# Nanobody substitutions against an acylphosphatase

The target is an acylphosphatase from the Bacteroidota/Chlorobiota group.

Target sequence: MKKNNMMREWVTRHIIVRGRVQGVGFRVFVRDVAVAFDIRGWVKNNPDGSLELVAHGIKENFQSFVEQIEIGPPSSRVDQVEVQTSEIDTSDSMFRIIA

Starting nanobody, numbered sequentially rather than by an antibody scheme: QVQLQESGGGLVQAGGSLRLSCAVSGITFSIYNFYWYRQAPGKQRELVAIILTTGKAGYADSAKGRFTISRDNTKNTVYLQMDNLKPEDTAVYYCNANRGPDEYWGQGTQVTVSS

This is the structural model for those sequences.
């Protein structure tokens, strides 16, 4: 019997990623990693060149997700990752790219 | 000299199993995350599985419940156990190592699943 599995903490965060993060396959990378760690939410490119995402998942998976975002896909350069709390609606069942 | 060498691919009937290996040399194995990607003819390369330095694993929807990624830090080897294989799993499978500043790819191993 796994202790405390039923009491896992869920987190929702708003994330801005800055650097060379557009035009390098970053949105696809984010979606793929989110699927891999059961993260829900969305990602989009901002007009200012940054990447914006909202992510919702269990704390352990969220930590793993953010570590991957800090690495980024090939050809990217991640200069800054800003993470803030968010009150996003948890009715999303998937992770979407918003074009 | 860094080398990621995949092996274990081949021809298998639907419902069968294969175990891929990725033998790693020339880097400090324990500080890299490892990834399996695959690419079928005419398709973009897609993520299959991730294993972190901690041993935590994550899977694409197409792999969940059928594939298991693992790592052995004493053998500097990453594995992908593939069970209940389907024709749509036919692809070249690539091992990838990444820790941010640097990244390495293997040459790939062909997996062919016949119906």
């Amino acid at each position: 019997m796994k202790k405390n599995n039923m009491m896992r903490e869920w987190v929702t965060r708003h994330i801005i990623v800055r650097g060379r993060v557009q035009g390098v396959g970053f949105r696809v990378f984010v979606r793929d990693v989110a699927v891999a760690f059961d993260i829900r939410g969305w990602v989009k490119n901002n007009p200012d060149g940054s990447l914006e995402l909202v992510a919702h998942g269990i704390k352990e998976n969220f930590q793993s997700f953010v570590e991957q975002i800090e690495i980024g896909p090939p050809s990217s350069r991640v200069d800054q990752v800003e993470v803030q709390t968010s009150e996003i609606d948890t009715s999303d069942s998937m992770f979407r790219i918003i074009a | 000299q860094v080398q990621l060498q995949e092996s274990g691919g081949g021809l298998v009937q639907a419902g069968g199993s294969l175990r891929l290996s990725c033998a790693v040399s020339g880097i400090t194995f324990s500080i890299y995350n490892f990834y399996w990607y695959r690419q079928a003819p005419g398709k973009q390369r897609e993520l299959v599985a991730i294993i972190l330095t901690t041993g935590k694993a994550g899977y694409a929807d197409s792999a969940k419940g059928r594939f298991t990624i693992s790592r052995d830090n004493t053998k500097n080897t990453v594995y992908l156990q593939m069970d209940n294989l389907k024709p749509e799993d036919t692809a070249v499978y690539y091992c990838n190592a990444n820790r941010g500043p640097d990244e390495y790819w293997g040459q790939g191993t062909q997996v062919t699943v016949s119906s």

All structures and binding outcomes are computed, and none is measured.

## Round 1

The binder receives threonine in place of Asn33, histidine in place of Leu52 and proline in place of Gly100. Predicted binding is severely impaired. Leu52 originally rests against target Phe37, while the other two graze target Ile71. The variant cannot be placed reliably, so the cause is unresolved.

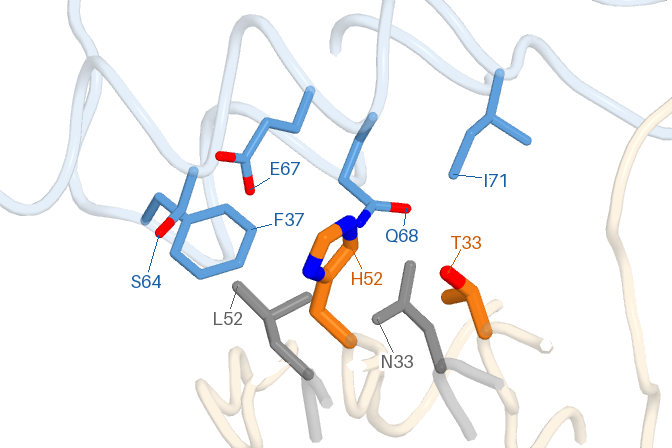
Histidine in place of Leu52 and threonine in place of Asn33 near target Phe37, Gln68 and Ile71, with old side chains gray, new ones orange and target residues blue. Dashes in these pictures mark polar contacts in a single prediction; the discussion ignores those that don't recur across predictions.

## Round 2

With asparagine in place of Lys56, tryptophan in place of Arg99 and tyrosine in place of Gly100, the variant models as a much poorer binder. Its pose shifts, with Trp99 meeting target Pro74 and Tyr100 lying on target Gly23 to Gly25. The shorter Asn56 loses lysine's hydrogen bond to target Asn61 and most of its contact with Phe37, for which the new aromatic contacts apparently do not compensate.

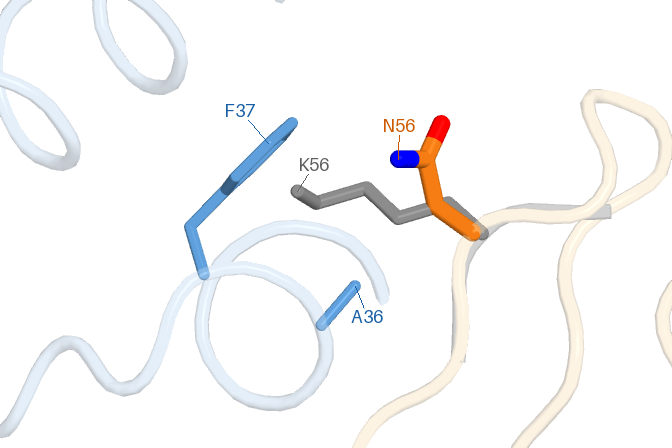
Asparagine in place of Lys56 near target Ala36 and Phe37, with the old binder laid onto the new pose.

## Round 3

Once tryptophan in place of Tyr35, valine in place of Asn98 and phenylalanine in place of Arg99 are introduced, predicted binding becomes far weaker. Tyr35 had hydrogen-bonded to target Gln68, and Asn98 had leaned on target Ile71. No dependable pose shows what replaces these contacts.

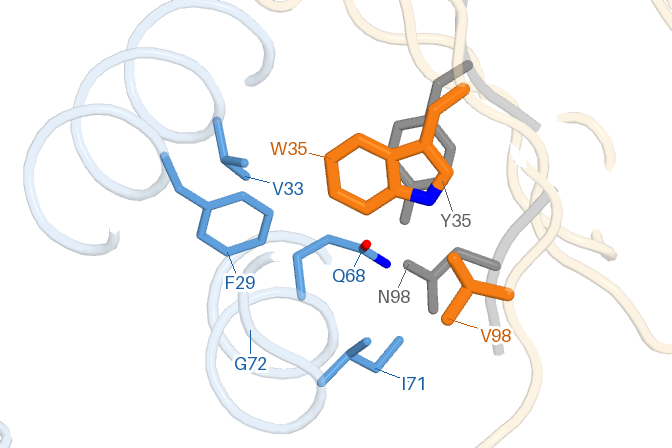
Tryptophan in place of Tyr35 and valine in place of Asn98 near target Gln68 and Ile71.

## Round 4

Leucine in place of Ile50, isoleucine in place of Leu52 and glutamine in place of Gly58 are compared with the baseline, which holds a large predicted advantage. Ile50 and Leu52 normally cover target Phe37, with Ile50 also reaching Val33. The swaps preserve hydrophobicity, so shape may matter, or glutamine may crowd the interface. The pose is too uncertain to tell.

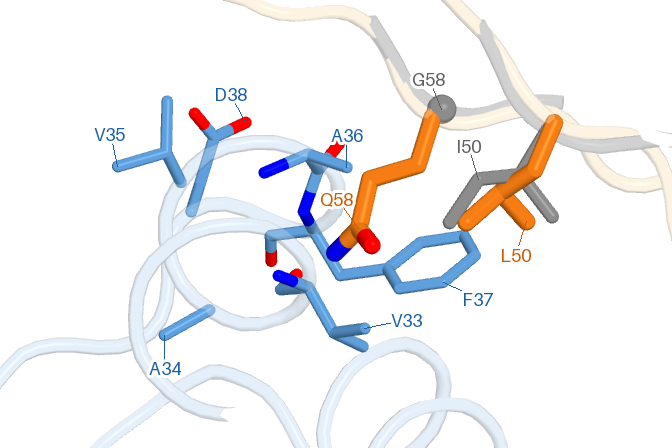
Leucine in place of Ile50 and glutamine in place of Gly58 near target Val33 to Asp38, with the variant laid onto the earlier pose.

## Round 5

The binder receives alanine in place of Ile31, tyrosine in place of Asn98 and glycine in place of Pro101. A large predicted impairment follows, and the pose is unresolved. Only Asn98 had a steady contact, with target Ile71, where a bulky ring may fit poorly.

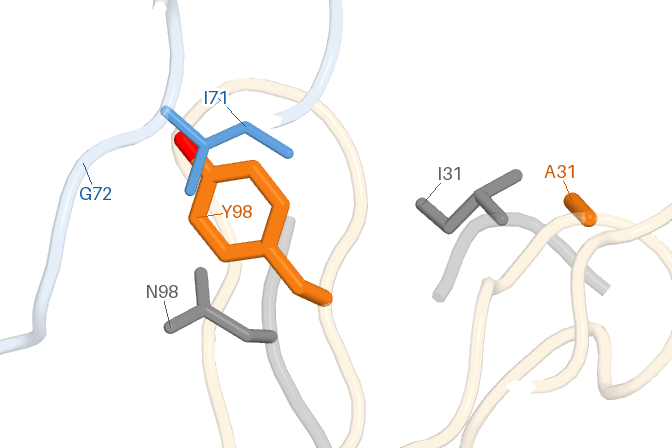
Tyrosine in place of Asn98 and alanine in place of Ile31, with target Ile71 and Gly72.

## Round 6

The variant with valine in place of Leu52, tryptophan in place of Tyr59 and lysine in place of Arg99 is predicted to bind far worse. Unlike leucine, Val52 only brushes target Phe37. Position 59 stays marginal and position 99 still lacks a steady partner, so the contacts explain little of so large a decline.

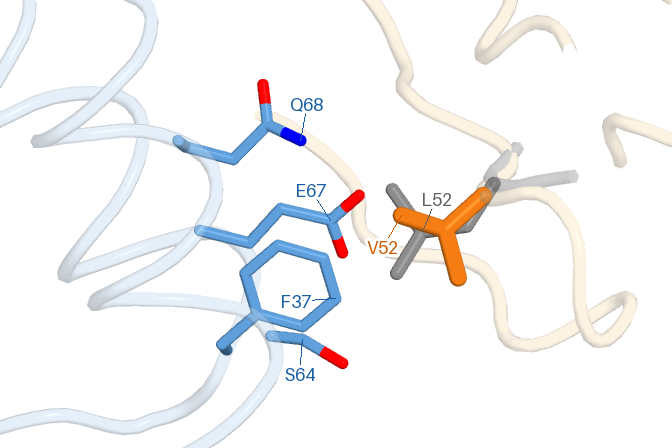
Valine in place of Leu52 near target Phe37, Ser64, Glu67 and Gln68.

## Round 7

With serine in place of Asn33, phenylalanine in place of Tyr59 and leucine in place of Gly100, the binder becomes much weaker in the model and has no reliable placement. All three original residues only skim the target, so their contacts do not account for the result.

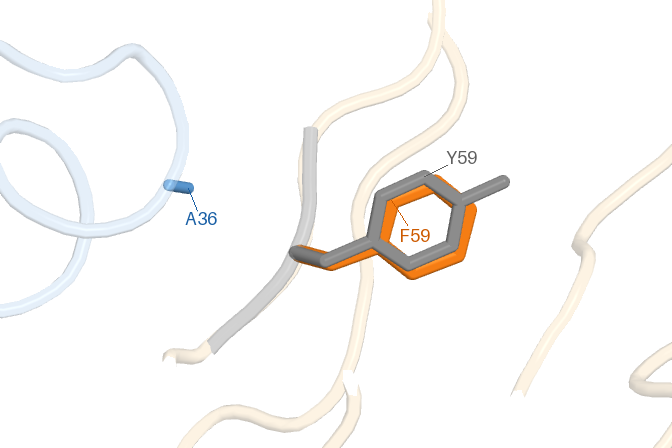
Phenylalanine in place of Tyr59 near target Ala36.

## Round 8

Glycine in place of Tyr35, proline in place of Gly58 and leucine in place of Glu103 leave the predicted advantage heavily with the baseline. Glycine cannot reproduce tyrosine's bond to target Gln68, proline restricts the backbone near target Ala36, and leucine removes a charge beside target Pro74. Any could contribute, as the pose is undetermined.

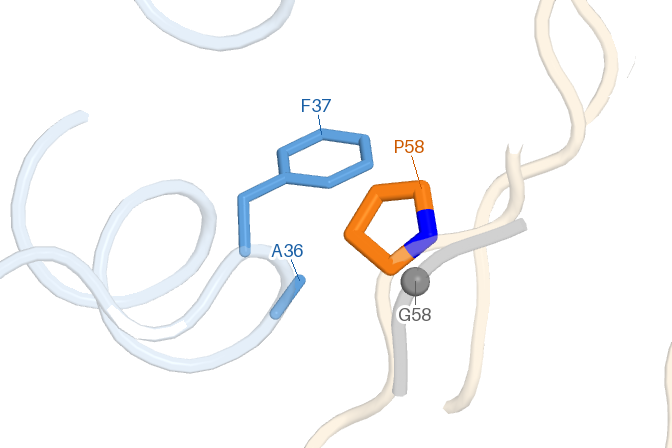
Proline in place of Gly58 near target Ala36 and Phe37, with the variant laid onto the earlier pose.

## Round 9

The binder receives arginine in place of Asn98, arginine in place of Gly100 and aspartate in place of Glu103. Predicted binding is enhanced. Arg98 retains contact with target Ile71 and adds a hydrogen bond to the Gly72 backbone. Arg100 bonds to the backbone of target Val78, while Asp103 stays against target Pro74. Arginine's reach and hydrogen-bond donors plausibly suit exposed backbone carbonyls, although no substitution is isolated. All three enter the baseline.

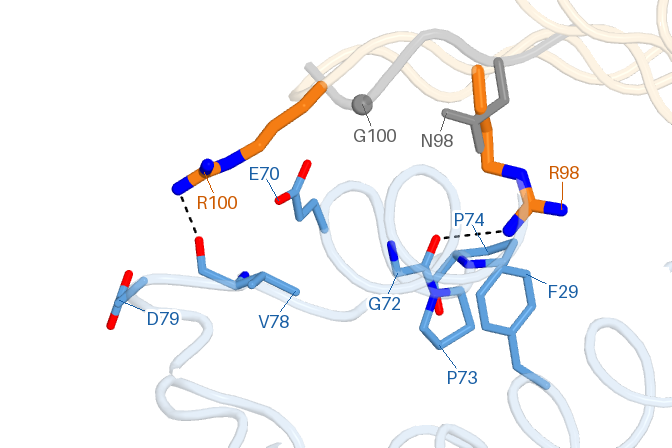
Arginine in place of both Asn98 and Gly100 near target Gly72, Pro74 and Val78.

## Round 10

With lysine in place of Tyr35, serine in place of Gly58 and methionine in place of Asp103, the variant models as a badly compromised binder. The residues that met target Gln68 and Pro74 are both replaced, but without a trustworthy pose neither change can be singled out.

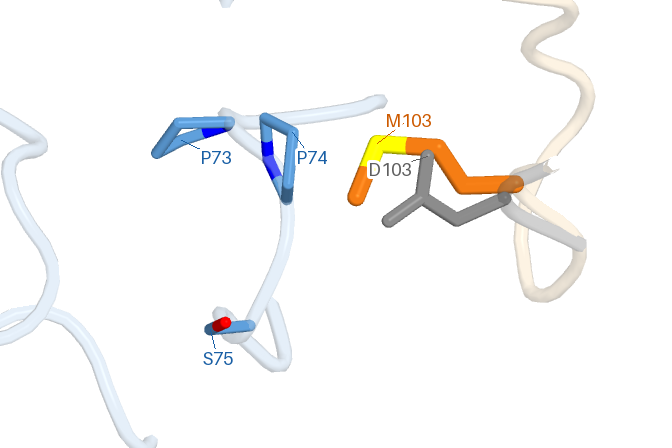
Methionine in place of Asp103 near target Pro73, Pro74 and Ser75, with the variant laid onto the earlier pose.

## Round 11

Once methionine in place of Tyr35, methionine in place of Leu52 and lysine in place of Arg98 are introduced, predicted binding weakens. Met35 loses the hydrogen bond to target Gln68. Lys98 keeps the charge but neither the packing on target Ile71 nor the Gly72 bond, suggesting that charge alone is insufficient. New contacts from binder Met52 and Asn33 to target Glu67 apparently fail to offset these losses.

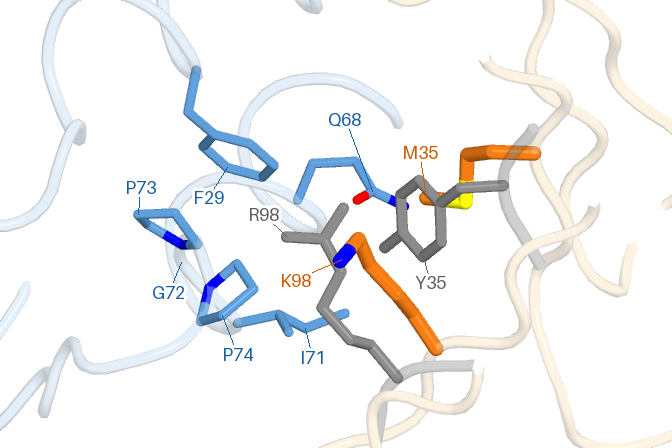
Lysine in place of Arg98 and methionine in place of Tyr35 near target Gln68, Ile71 and Gly72.

## Round 12

Against valine in place of Lys56, isoleucine in place of Ala57 and isoleucine in place of Arg98, the baseline is strongly favored in the prediction. There, Lys56 forms a salt bridge with target Glu60 and a hydrogen bond with Asn61, while Arg98 bonds to target Gly72. Hydrocarbon side chains cannot make these interactions, which may explain why no credible pose emerges.

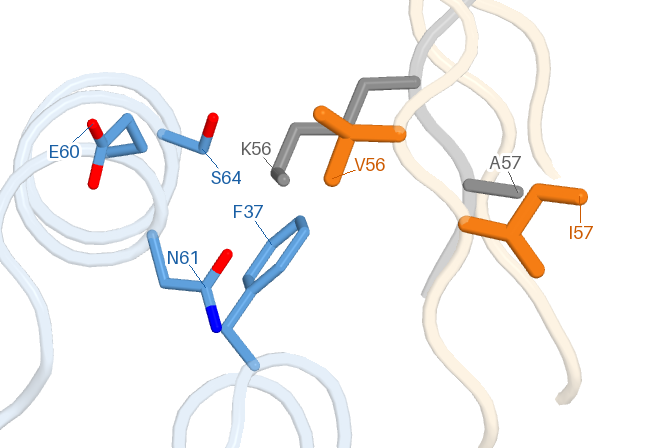
Valine in place of Lys56 and isoleucine in place of Ala57 near target Phe37, Glu60 and Asn61.

## Round 13

The binder receives histidine in place of Asn33, phenylalanine in place of Tyr59 and leucine in place of Arg98. The predicted result is impairment. His33 remains peripheral, and Phe59 gains a backbone hydrogen bond with target Ala36. Leu98 still touches target Ile71 but cannot bond to Gly72, again suggesting that arginine's polar tip matters.

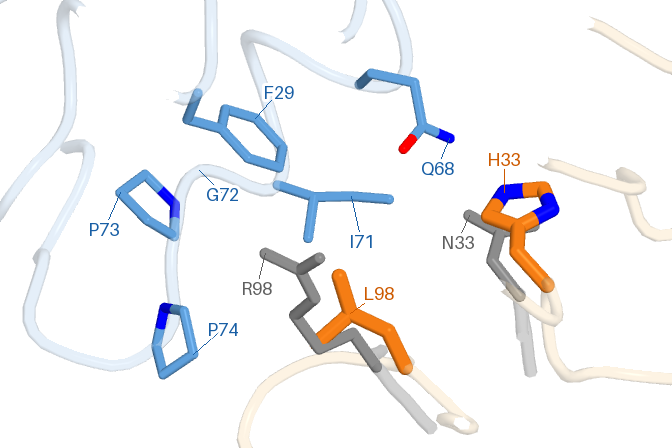
Leucine in place of Arg98 and histidine in place of Asn33 near target Gln68, Ile71 and Gly72.

## Round 14

The variant with threonine in place of Leu52, valine in place of Thr53 and glycine in place of Pro101 models as an improved binder and becomes the baseline. The contacts do not explain this. Thr52 only grazes target Phe37, Val53 and Gly101 have no steady partners, and binder Arg100 loses its bond to target Val78. Altered loop conformation is one possibility, and close packing at position 52 appears dispensable.

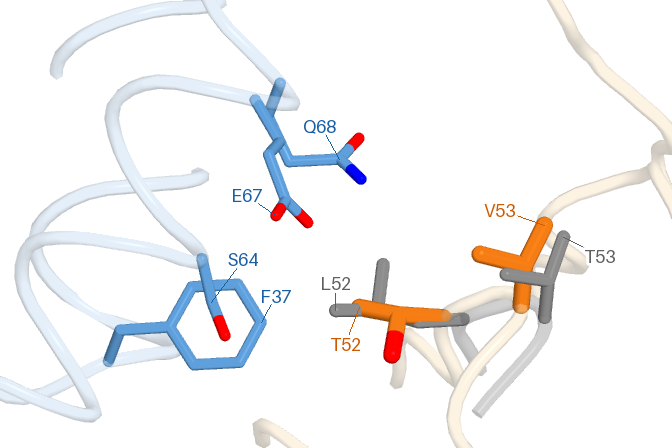
Threonine in place of Leu52 and valine in place of Thr53, with target Phe37, Ser64 and Gln68.

## Round 15

With tyrosine in place of Asn33, valine in place of Tyr35 and asparagine in place of Tyr59, the binder becomes far weaker by prediction. Tyr33 bonds to target Glu67 and lies against Gln68 and Ile71, while binder Ile50 moves from target Val33 to Gln68. Asn59 keeps the backbone bond to target Ala36 that Tyr59 now makes. Val35 loses contact, however, and the missing hydrogen bond to Gln68 may outweigh the gains.

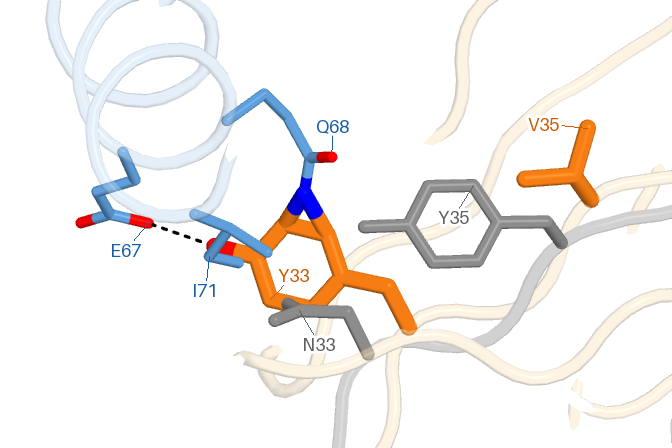
Tyrosine in place of Asn33 and valine in place of Tyr35 near target Glu67, Gln68 and Ile71.

## Round 16

Glutamate in place of Ile31, isoleucine in place of Tyr35 and histidine in place of Lys56 give the variant the predicted advantage, and all are kept. Glu31 has no steady contact. Ile35 gives up the hydrogen bond to target Gln68, but binder Asn33 takes it over, and binder Ile50 shifts from target Val33 to Gln68. His56 retains lysine's contacts with target Phe37 and Asn61 and adds a hydrogen bond to Ser64. Both this addition and the rescued Gln68 bond may contribute.

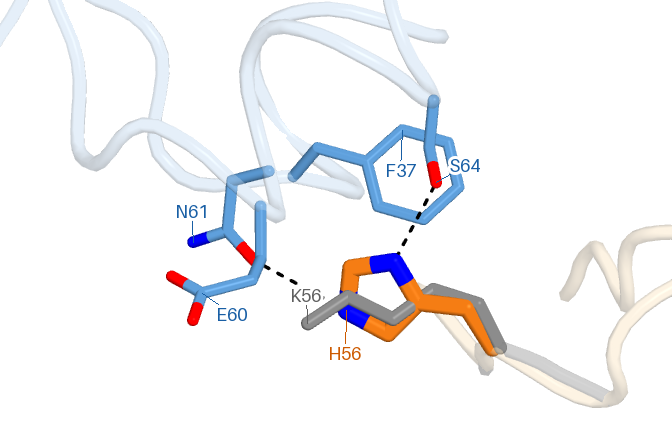
Histidine in place of Lys56 near target Phe37, Glu60, Asn61 and Ser64.

## Final design and target preferences

The best design combines rounds 9, 14 and 16. It is predicted to bind far better than the starting nanobody, with a confidently modelled interface.

Final sequence: QVQLQESGGGLVQAGGSLRLSCAVSGITFSEYNFIWYRQAPGKQRELVAIITVTGHAGYADSAKGRFTISRDNTKNTVYLQMDNLKPEDTAVYYCNARRRGDDYWGQGTQVTVSS

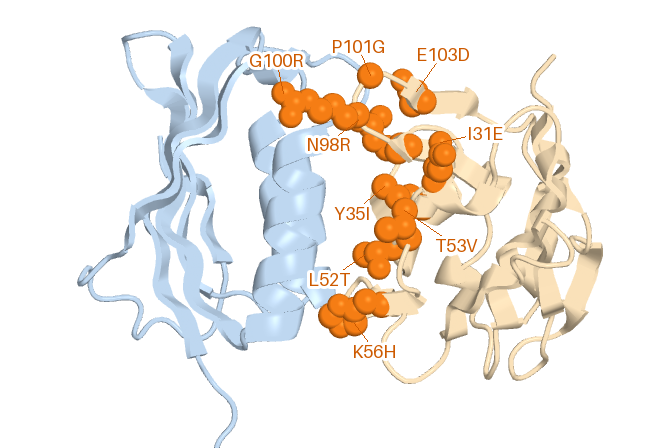
The final complex, with the target pale blue, the binder pale orange and side chains that differ from the start as orange spheres.

Because substitutions always come in groups, preferences at single positions are inferences. The predictions favor a binder that covers the target's hydrophobic helix residues and hydrogen-bonds to the groups around them. In CDR2, hydrophobic Ile50 covers target Phe37, and His56 both packs there and bonds to target Asn61 and Ser64. Target Gln68 appears to need a hydrogen-bond partner, which either binder Tyr35 or Asn33 can supply.

In CDR3, the predictions favor arginine at 98, long enough to lie along target Ile71 and Pro73 and bond to the Gly72 backbone. Binder Arg100 again bonds to target Val78 in the final model, and Asp103 rests on target Pro74. The unchanged binder residues Leu47, Tyr59 and Lys64 complete the interface, through packing on target Asp32, a backbone bond to Ala36, and a salt bridge to Asp38 with a bond to the Val35 backbone, respectively.

The predictions disfavor variants with lysine or hydrophobic residues at 98, asparagine or valine at 56, replacements for Gly58, or removal of Tyr35 without another hydrogen-bond partner for target Gln68.